Student: The surface in question is a stretch of β-strand, rich in aromatic and small polar residues, with a helix nearby. It belongs to a DUF922 domain-containing protein from Croceibacter, and the design meant to cover it is a 64-residue minibinder.

The target is: MGNFKTLAVFLLLGMVSLGYTQQKISYDDHPVLTWSDFKGAPVYDSEFHANTNSGFSYTWSYKTTNGEVDLQYEVYSTFYPNGSWVHPDHKTDKLLKHEQAHFDISEIHARKLRKAMQAYKPGRNIRKDLQKLYNDIELERVKMQGEFDLESAHSMNSQAEMKWQAHIAKELDKLKEYAKK

The starting binder is: MKIVEIEIPDFIEDRPQYIPVTIKAIDDDGDEIYVKVNFPEFPAKNKEEFEKKKKIILEALTEQ

Here is the predicted structure of the unmutated complex.
Amino acid sequence: MGNFKTLAVFLLLGMVSLGYTQQKISYDDHPVLTWSDFKGAPVYDSEFHANTNSGFSYTWSYKTTNGEVDLQYEVYSTFYPNGSWVHPDHKTDKLLKHEQAHFDISEIHARKLRKAMQAYKPGRNIRKDLQKLYNDIELERVKMQGEFDLESAHSMNSQAEMKWQAHIAKELDKLKEYAKK
Amino acid sequence: MKIVEIEIPDFIEDRPQYIPVTIKAIDDDGDEIYVKVNFPEFPAKNKEEFEKKKKIILEALTEQ
Repeated sequence: MGNFKTLAVFLLLGMVSLGYTQQKISYDDHPVLTWSDFKGAPVYDSEFHANTNSGFSYTWSYKTTNGEVDLQYEVYSTFYPNGSWVHPDHKTDKLLKHEQAHFDISEIHARKLRKAMQAYKPGRNIRKDLQKLYNDIELERVKMQGEFDLESAHSMNSQAEMKWQAHIAKELDKLKEYAKK
Repeated sequence: MKIVEIEIPDFIEDRPQYIPVTIKAIDDDGDEIYVKVNFPEFPAKNKEEFEKKKKIILEALTEQ
């Protein structure tokens, strides 16, 4: 791992990210949100009192030398403060825990992708294989995020909210060895 | 290392959260390296914003 010069490419791409990107919060550095992290303009015609903009993304690189493939990857779960908002008169601990769970679900799926990347054995079309791994897990994330909000009624169904909070914590713990170190 | 190819797909009206970038590079030993980066911190709301961010990415990658 890392016996080619991919660090320079990642540094260049990191420089682009630093040069003009909005603030971001990585799960690895700041897993616990506070309301001060929600900096986006509230959407007042929304039936929801908050919104979490989070997800996971990845970089990969591979180098083929004499038919041998050296594959490296990084997976990130990120919360975007400027894309996340809360109605000022609804900044409760209960709602914050609900929005935190959306960030936790993004981390669950980042961990699923890390697990899949660790198990991946390069085939004939690496780009297609890696895109499929990502797409499948992203579909799972979108489904889980949607089911969470639908069943909990955006935290308004306390019993469903408690069940989902326990489920999310359990799924996150099952994948604790795939947290970014 | 020398970047020899940069691919960024066209803007899609479905409000992508990121700008996917695929890079082909040649290292100092002459070996080919393929890199893909998703820039999720670059949400583009419309085509104008997408093209602006695409230009910034291309300039950063070609100023080495």

Tutor: All the structures and binding effects we discuss are predicted by computation rather than measured in a laboratory. Each variant is compared with the template, the best design so far. Initially that is the starting binder, which has no reliable placement on the target.

Student: What does Q17M + E32K do, in a binder loop and its third strand?

Tutor: Predicted binding is reduced. Neither version settles into a trustworthy pose, so contacts cannot explain the difference.

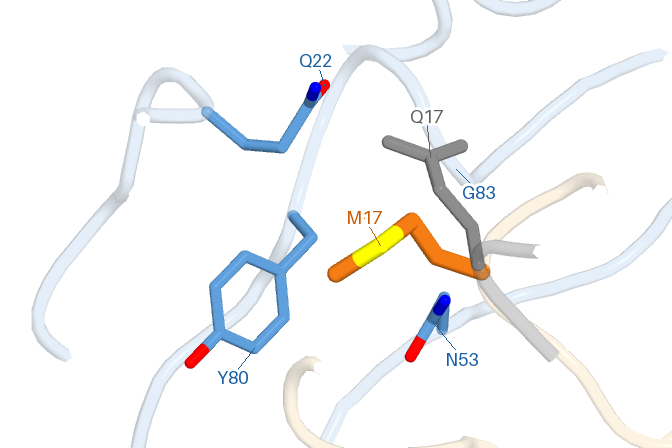
Q17M is shown near target Gln22, Asn53 and Tyr80, with the old side chain gray, the new one orange and target residues blue. Here and below, any dashes link polar atoms that lie close in one sampled model; some don't hold up in repeat predictions, and the text doesn't count them.

Student: And I23R + V35W, in the second and third strands?

Tutor: This also reduces predicted binding, and the placement stays uncertain. Adding charge and bulk at two hydrophobic positions might disturb the binder's fold.

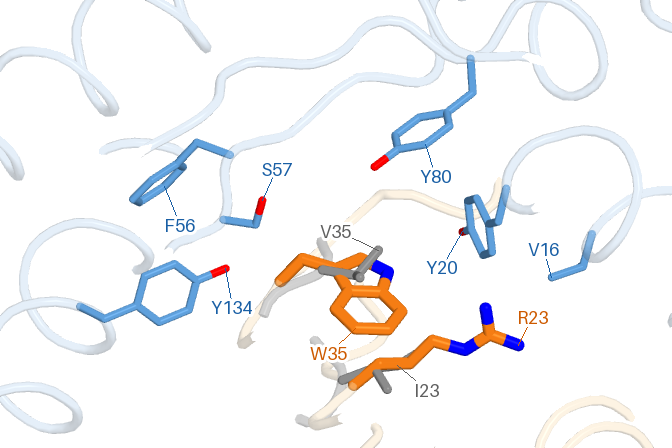
I23R + V35W is shown with target Phe56, Tyr80 and Tyr134.

Student: What about V35N + F42V, in the third strand and a loop?

Tutor: Again predicted binding is reduced. Both mutations remove hydrophobic surface, but with no dependable pose I cannot tie that to the interface.

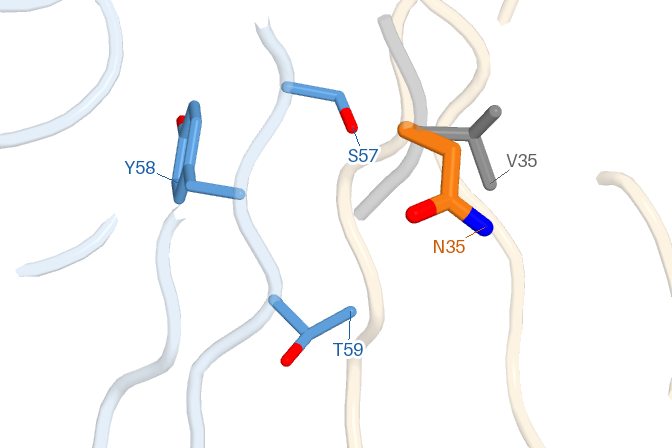
V35N appears beside target Ser57, Tyr58 and Thr59.

Student: How does E7W, in the first strand, fare?

Tutor: Predicted binding is improved, and this becomes the template. The binder now has a credible pose, yet its Trp7 makes no consistent target contact. Trading a charge for a large aromatic ring may act indirectly, through the binder's own structure.

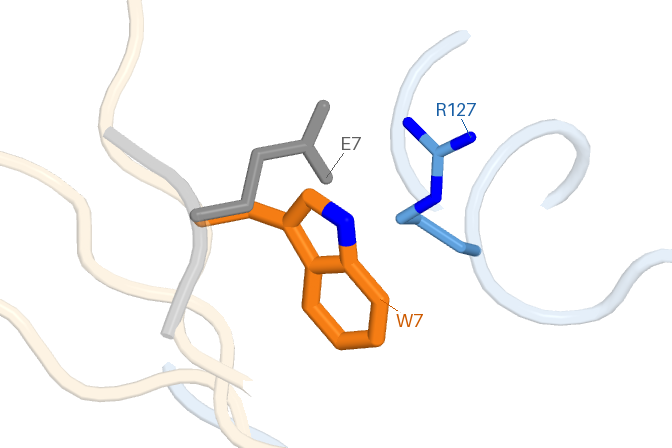
E7W is shown with target Arg127.

Student: What happens with the loop mutation P40L?

Tutor: It greatly reduces predicted binding. Binder Pro40 rests against target Met15, whereas with leucine the pose becomes unreliable. Proline's ring restricts the backbone, which may hold this loop in shape.

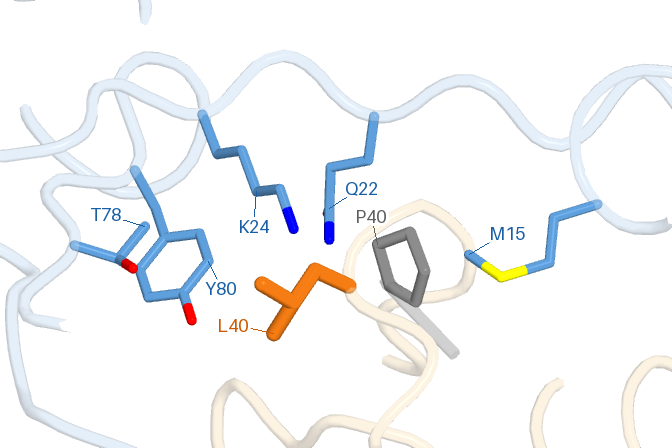
P40L appears among target Met15, Thr78 and Tyr80.

Student: And M1F, at the binder's N-terminus?

Tutor: Predicted binding is sharply reduced. Binder Met1 lies against target Asn3 and Leu7, and phenylalanine leaves no clear placement. A rigid ring may fit less readily than flexible methionine.

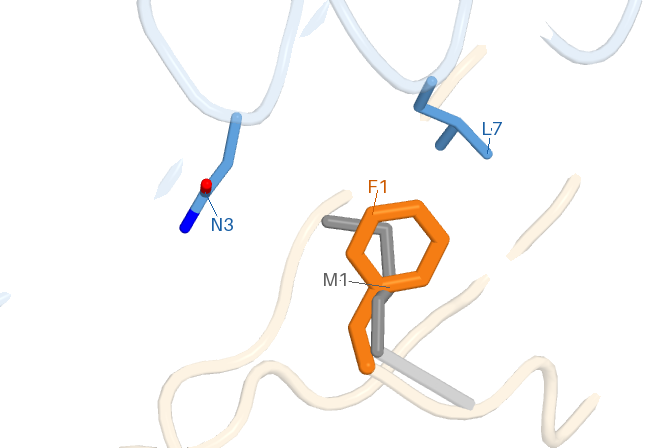
M1F is shown beside target Asn3 and Leu7.

Student: What does I57V do in the binder's helix?

Tutor: Predicted binding is greatly reduced. Binder Ile57 only grazes target Leu18, yet removing one carbon leaves the pose uncertain. So light a contact hardly explains the loss; internal packing may be involved.

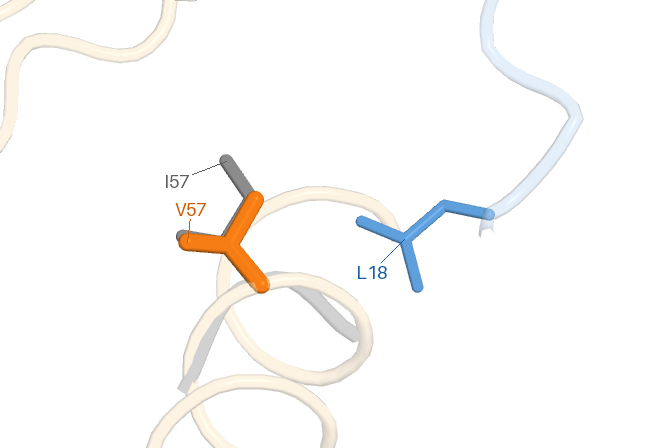
I57V is drawn with target Leu18.

Student: How about K36S, in the third strand?

Tutor: That reduces predicted binding. Binder Lys36 lies against target Tyr58 and Trp60, hydrogen-bonds to the backbone of Tyr58, and pairs its own backbone with that of Trp60. Serine gives no reliable pose, perhaps because it gives up lysine's reach with nothing to compensate.

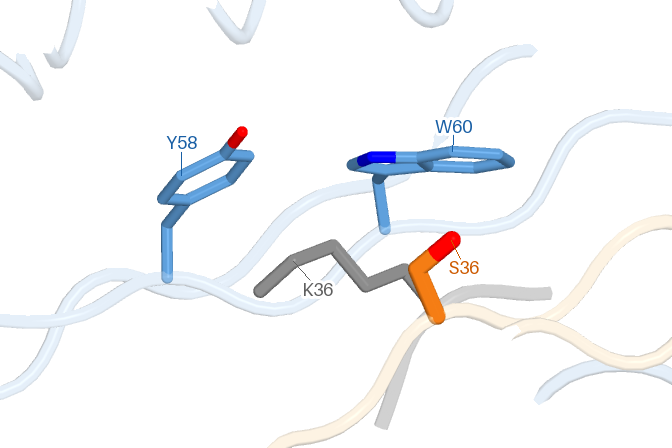
K36S appears beside target Tyr58 and Trp60.

Student: And K36E, at the same position?

Tutor: Here predicted binding is greatly reduced, and the same lysine contacts give way to an uncertain placement. Aromatic faces generally suit a positive charge better than a negative one, which could add to the cost.

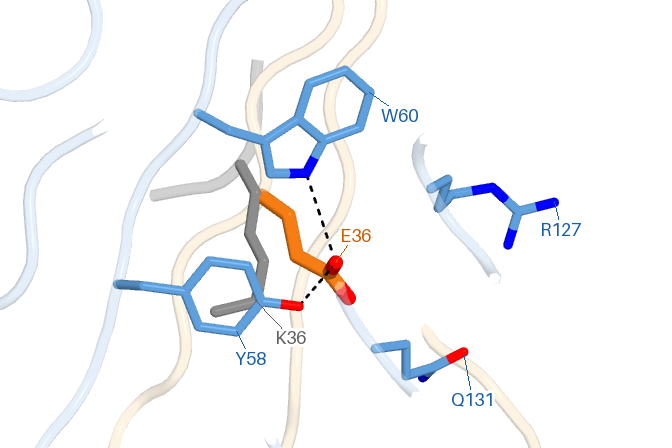
K36E is shown with target Tyr58, Trp60, Arg127 and Gln131.

Student: What comes of N38S + K53G, in the third strand and the helix?

Tutor: A large reduction in predicted binding. Binder Asn38 hydrogen-bonds to the backbone of target Tyr58, while binder Lys53 has no lasting target contact. The variant cannot be placed reliably. Serine might miss that bond, or glycine might loosen the helix, but the effects cannot be separated.

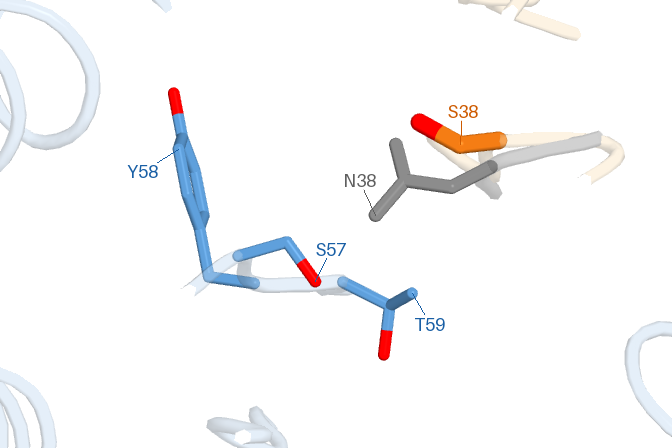
N38S appears alongside target Ser57, Tyr58 and Thr59.

Student: What about N38P?

Tutor: Predicted binding is strongly reduced. The well-defined pose disappears, along with the bond to target Tyr58. Proline lacks a backbone NH and usually fits strands poorly, a plausible cause here.

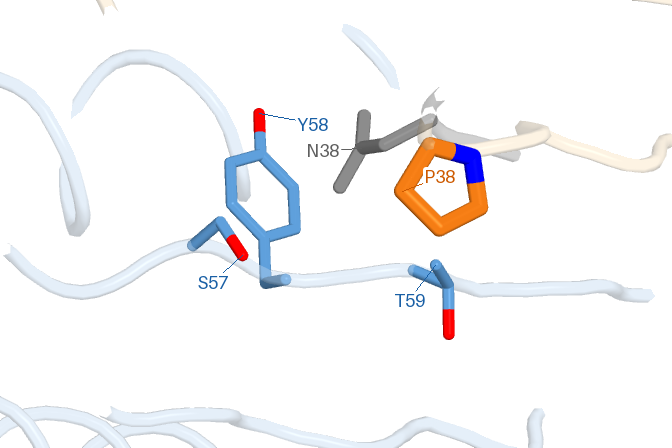
N38P is drawn with target Ser57, Tyr58 and Thr59.

Student: How does K36G + N38L fare?

Tutor: It improves predicted binding and joins E7W in the template. Binder Gly36 keeps the backbone bond to target Trp60 while giving up lysine's side-chain contacts. Binder Leu38 trades asparagine's hydrogen bond for packing against target Ser57, Tyr58 and Tyr134. The binder also shifts, so that its Val37 meets target Thr59 and its Gln17 leaves target Gln22, Asn53 and Tyr80.

Leucine's hydrophobic side chain suits those tyrosine rings and may compensate for the missing lysine. Neither mutation appears alone, though, so the credit belongs to the pair.

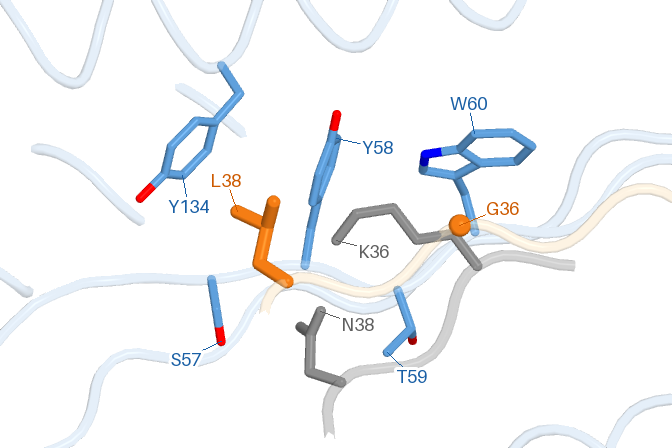
K36G + N38L is shown with target Ser57, Tyr58, Trp60 and Tyr134.

Student: What does M1V do?

Tutor: Predicted binding is reduced. In this template, binder Met1 has no persistent target contact. Val1 touches target Val9, and binder Glu41 gains a hydrogen bond to target Ser17. Those gains leave the loss unexplained: added contacts need not mean a better design.

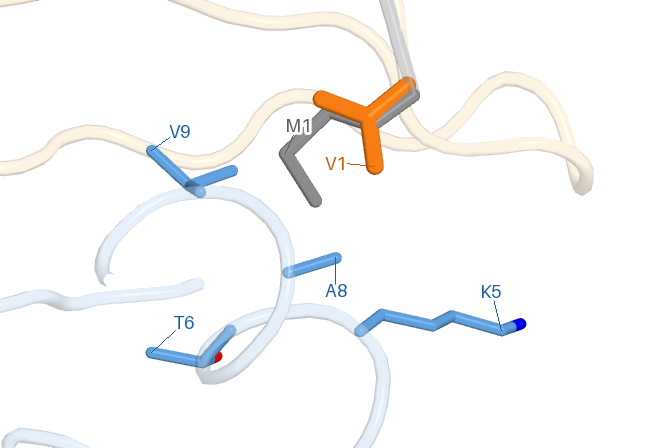
M1V appears near target Lys5, Ala8 and Val9.

Student: And P20K + G36N, in a loop and the third strand?

Tutor: They greatly reduce predicted binding. Binder Pro20 brushes target Gln131 and binder Gly36 pairs with target Trp60, but the variant has no dependable pose. Either a loosened loop or a poorly fitting asparagine could be responsible.

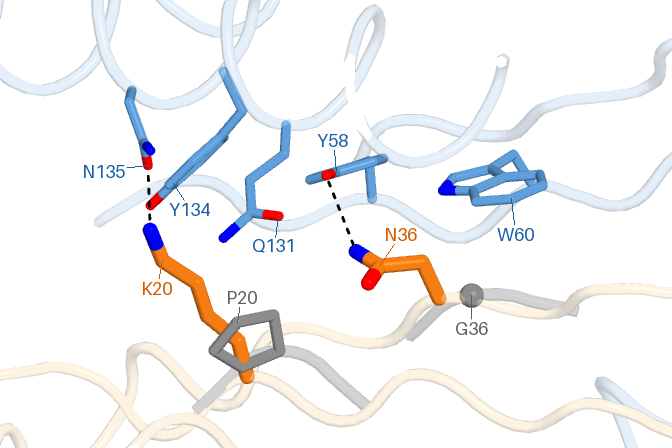
P20K + G36N is shown with target Tyr58, Trp60 and Gln131.

Student: What happens with K53Y, in the helix?

Tutor: Predicted binding is greatly improved, and the template takes on this mutation. Binder Lys53, which by now rests against target Tyr20, becomes a tyrosine with no stable target contact. The pose moves: binder Pro16 settles against target Tyr134 and Glu138, binder Gln17 hydrogen-bonds to the backbone of target Ser54, and binder Thr22 leaves target Trp60. The benefit therefore seems indirect, perhaps arising from how the helix sits within the binder.

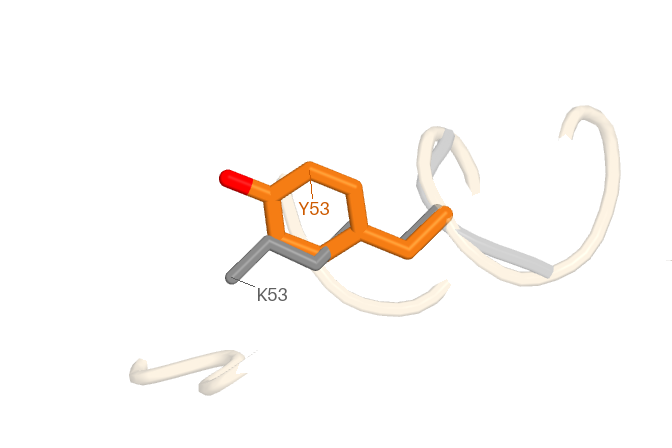
K53Y is shown with no target residue close enough to draw.

Student: How about I33V + P43Q, in the third strand and the following loop?

Tutor: Predicted binding is reduced. Binder Val33 keeps isoleucine's contact with target Lys63 and adds target Phe4. Binder Pro43 lies against target Gln22 and Tyr80; glutamine stays against Tyr80, bonds to Gln22 through its backbone, and hydrogen-bonds to target Asn53.

The pose shifts too. Binder Arg15 forms a salt bridge with target Glu138 but approaches the like charge of target Arg141, and binder Thr22 hydrogen-bonds to target Gln131. Meanwhile, the newly acquired contacts of binder Pro16 and Gln17 are lost, which may outweigh the gains.

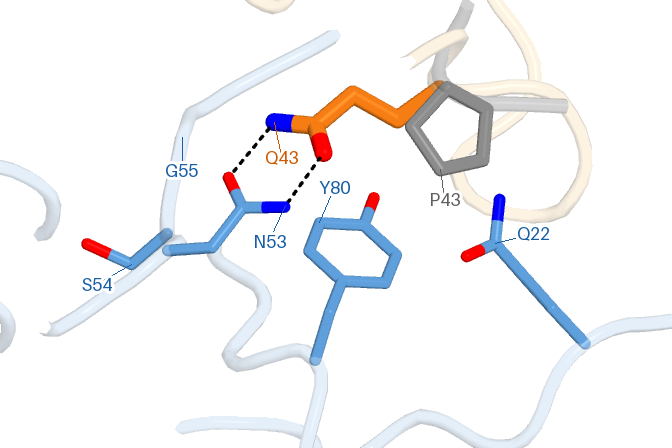
P43Q appears with target Gln22, Asn53 and Tyr80.

Student: And I33V alone?

Tutor: Predicted binding is essentially unchanged, so the template stays. Valine again keeps target Lys63 and adds target Phe4, with no evident benefit. This points to P43Q as the likely cause of the pair's loss, possibly because the loop loses proline's rigidity.

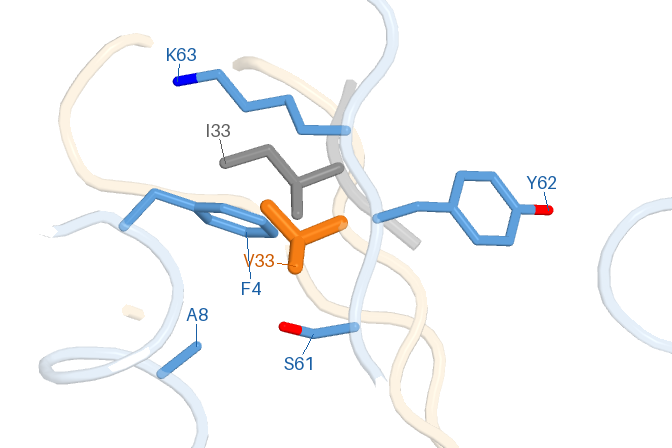
I33V is shown with target Phe4, Tyr62 and Lys63.

Student: Which design comes out best overall?

Tutor: The one carrying E7W + K36G + N38L + K53Y. Its predicted binding is greatly improved over the start, and its interface is modelled with confidence.

Its sequence is: MKIVEIWIPDFIEDRPQYIPVTIKAIDDDGDEIYVGVLFPEFPAKNKEEFEKYKKIILEALTEQ

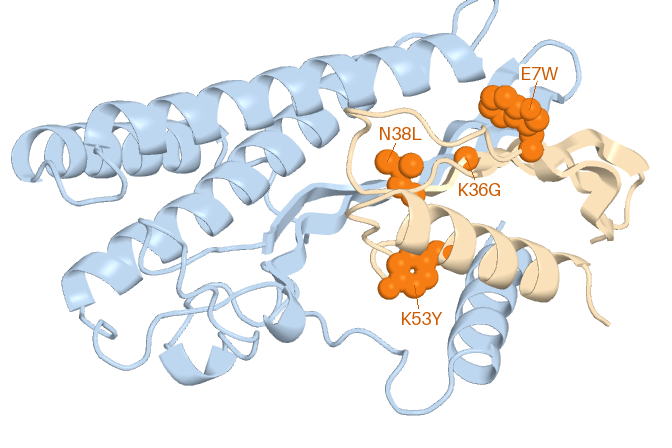
The whole complex shows the target in pale blue and the binder in pale orange, with side chains that differ from the start as orange spheres.

Student: What does this target want from a binder?

Tutor: The predictions favor a binder strand that pairs with the target's strand, backbone to backbone: binder Tyr34, Gly36 and Leu38 with target Tyr62, Trp60 and Tyr58, respectively. Glycine at 36 does well together with a hydrophobic leucine at 38, which also reaches target Tyr134. At binder position 33, either isoleucine or valine serves against target Lys63, which forms a salt bridge with binder Asp27.

Loops complete the modelled interface. Binder Pro16 meets the target helix, polar Gln17 bonds to target Asn53 and Ser54, and aromatic Tyr18 covers target Gly55 through Ser57 and Tyr80, although no variant isolates these three. Binder Pro40 and Pro43 also contact target Tyr80. Without consistently touching the target, aromatic residues at binder positions 7 and 53 are favored as well.

The predictions argue against proline at binder position 38, serine or glutamate at 36, shortening Ile57, swapping Met1 for phenylalanine or valine, and giving up the loop proline at 40 or, probably, 43.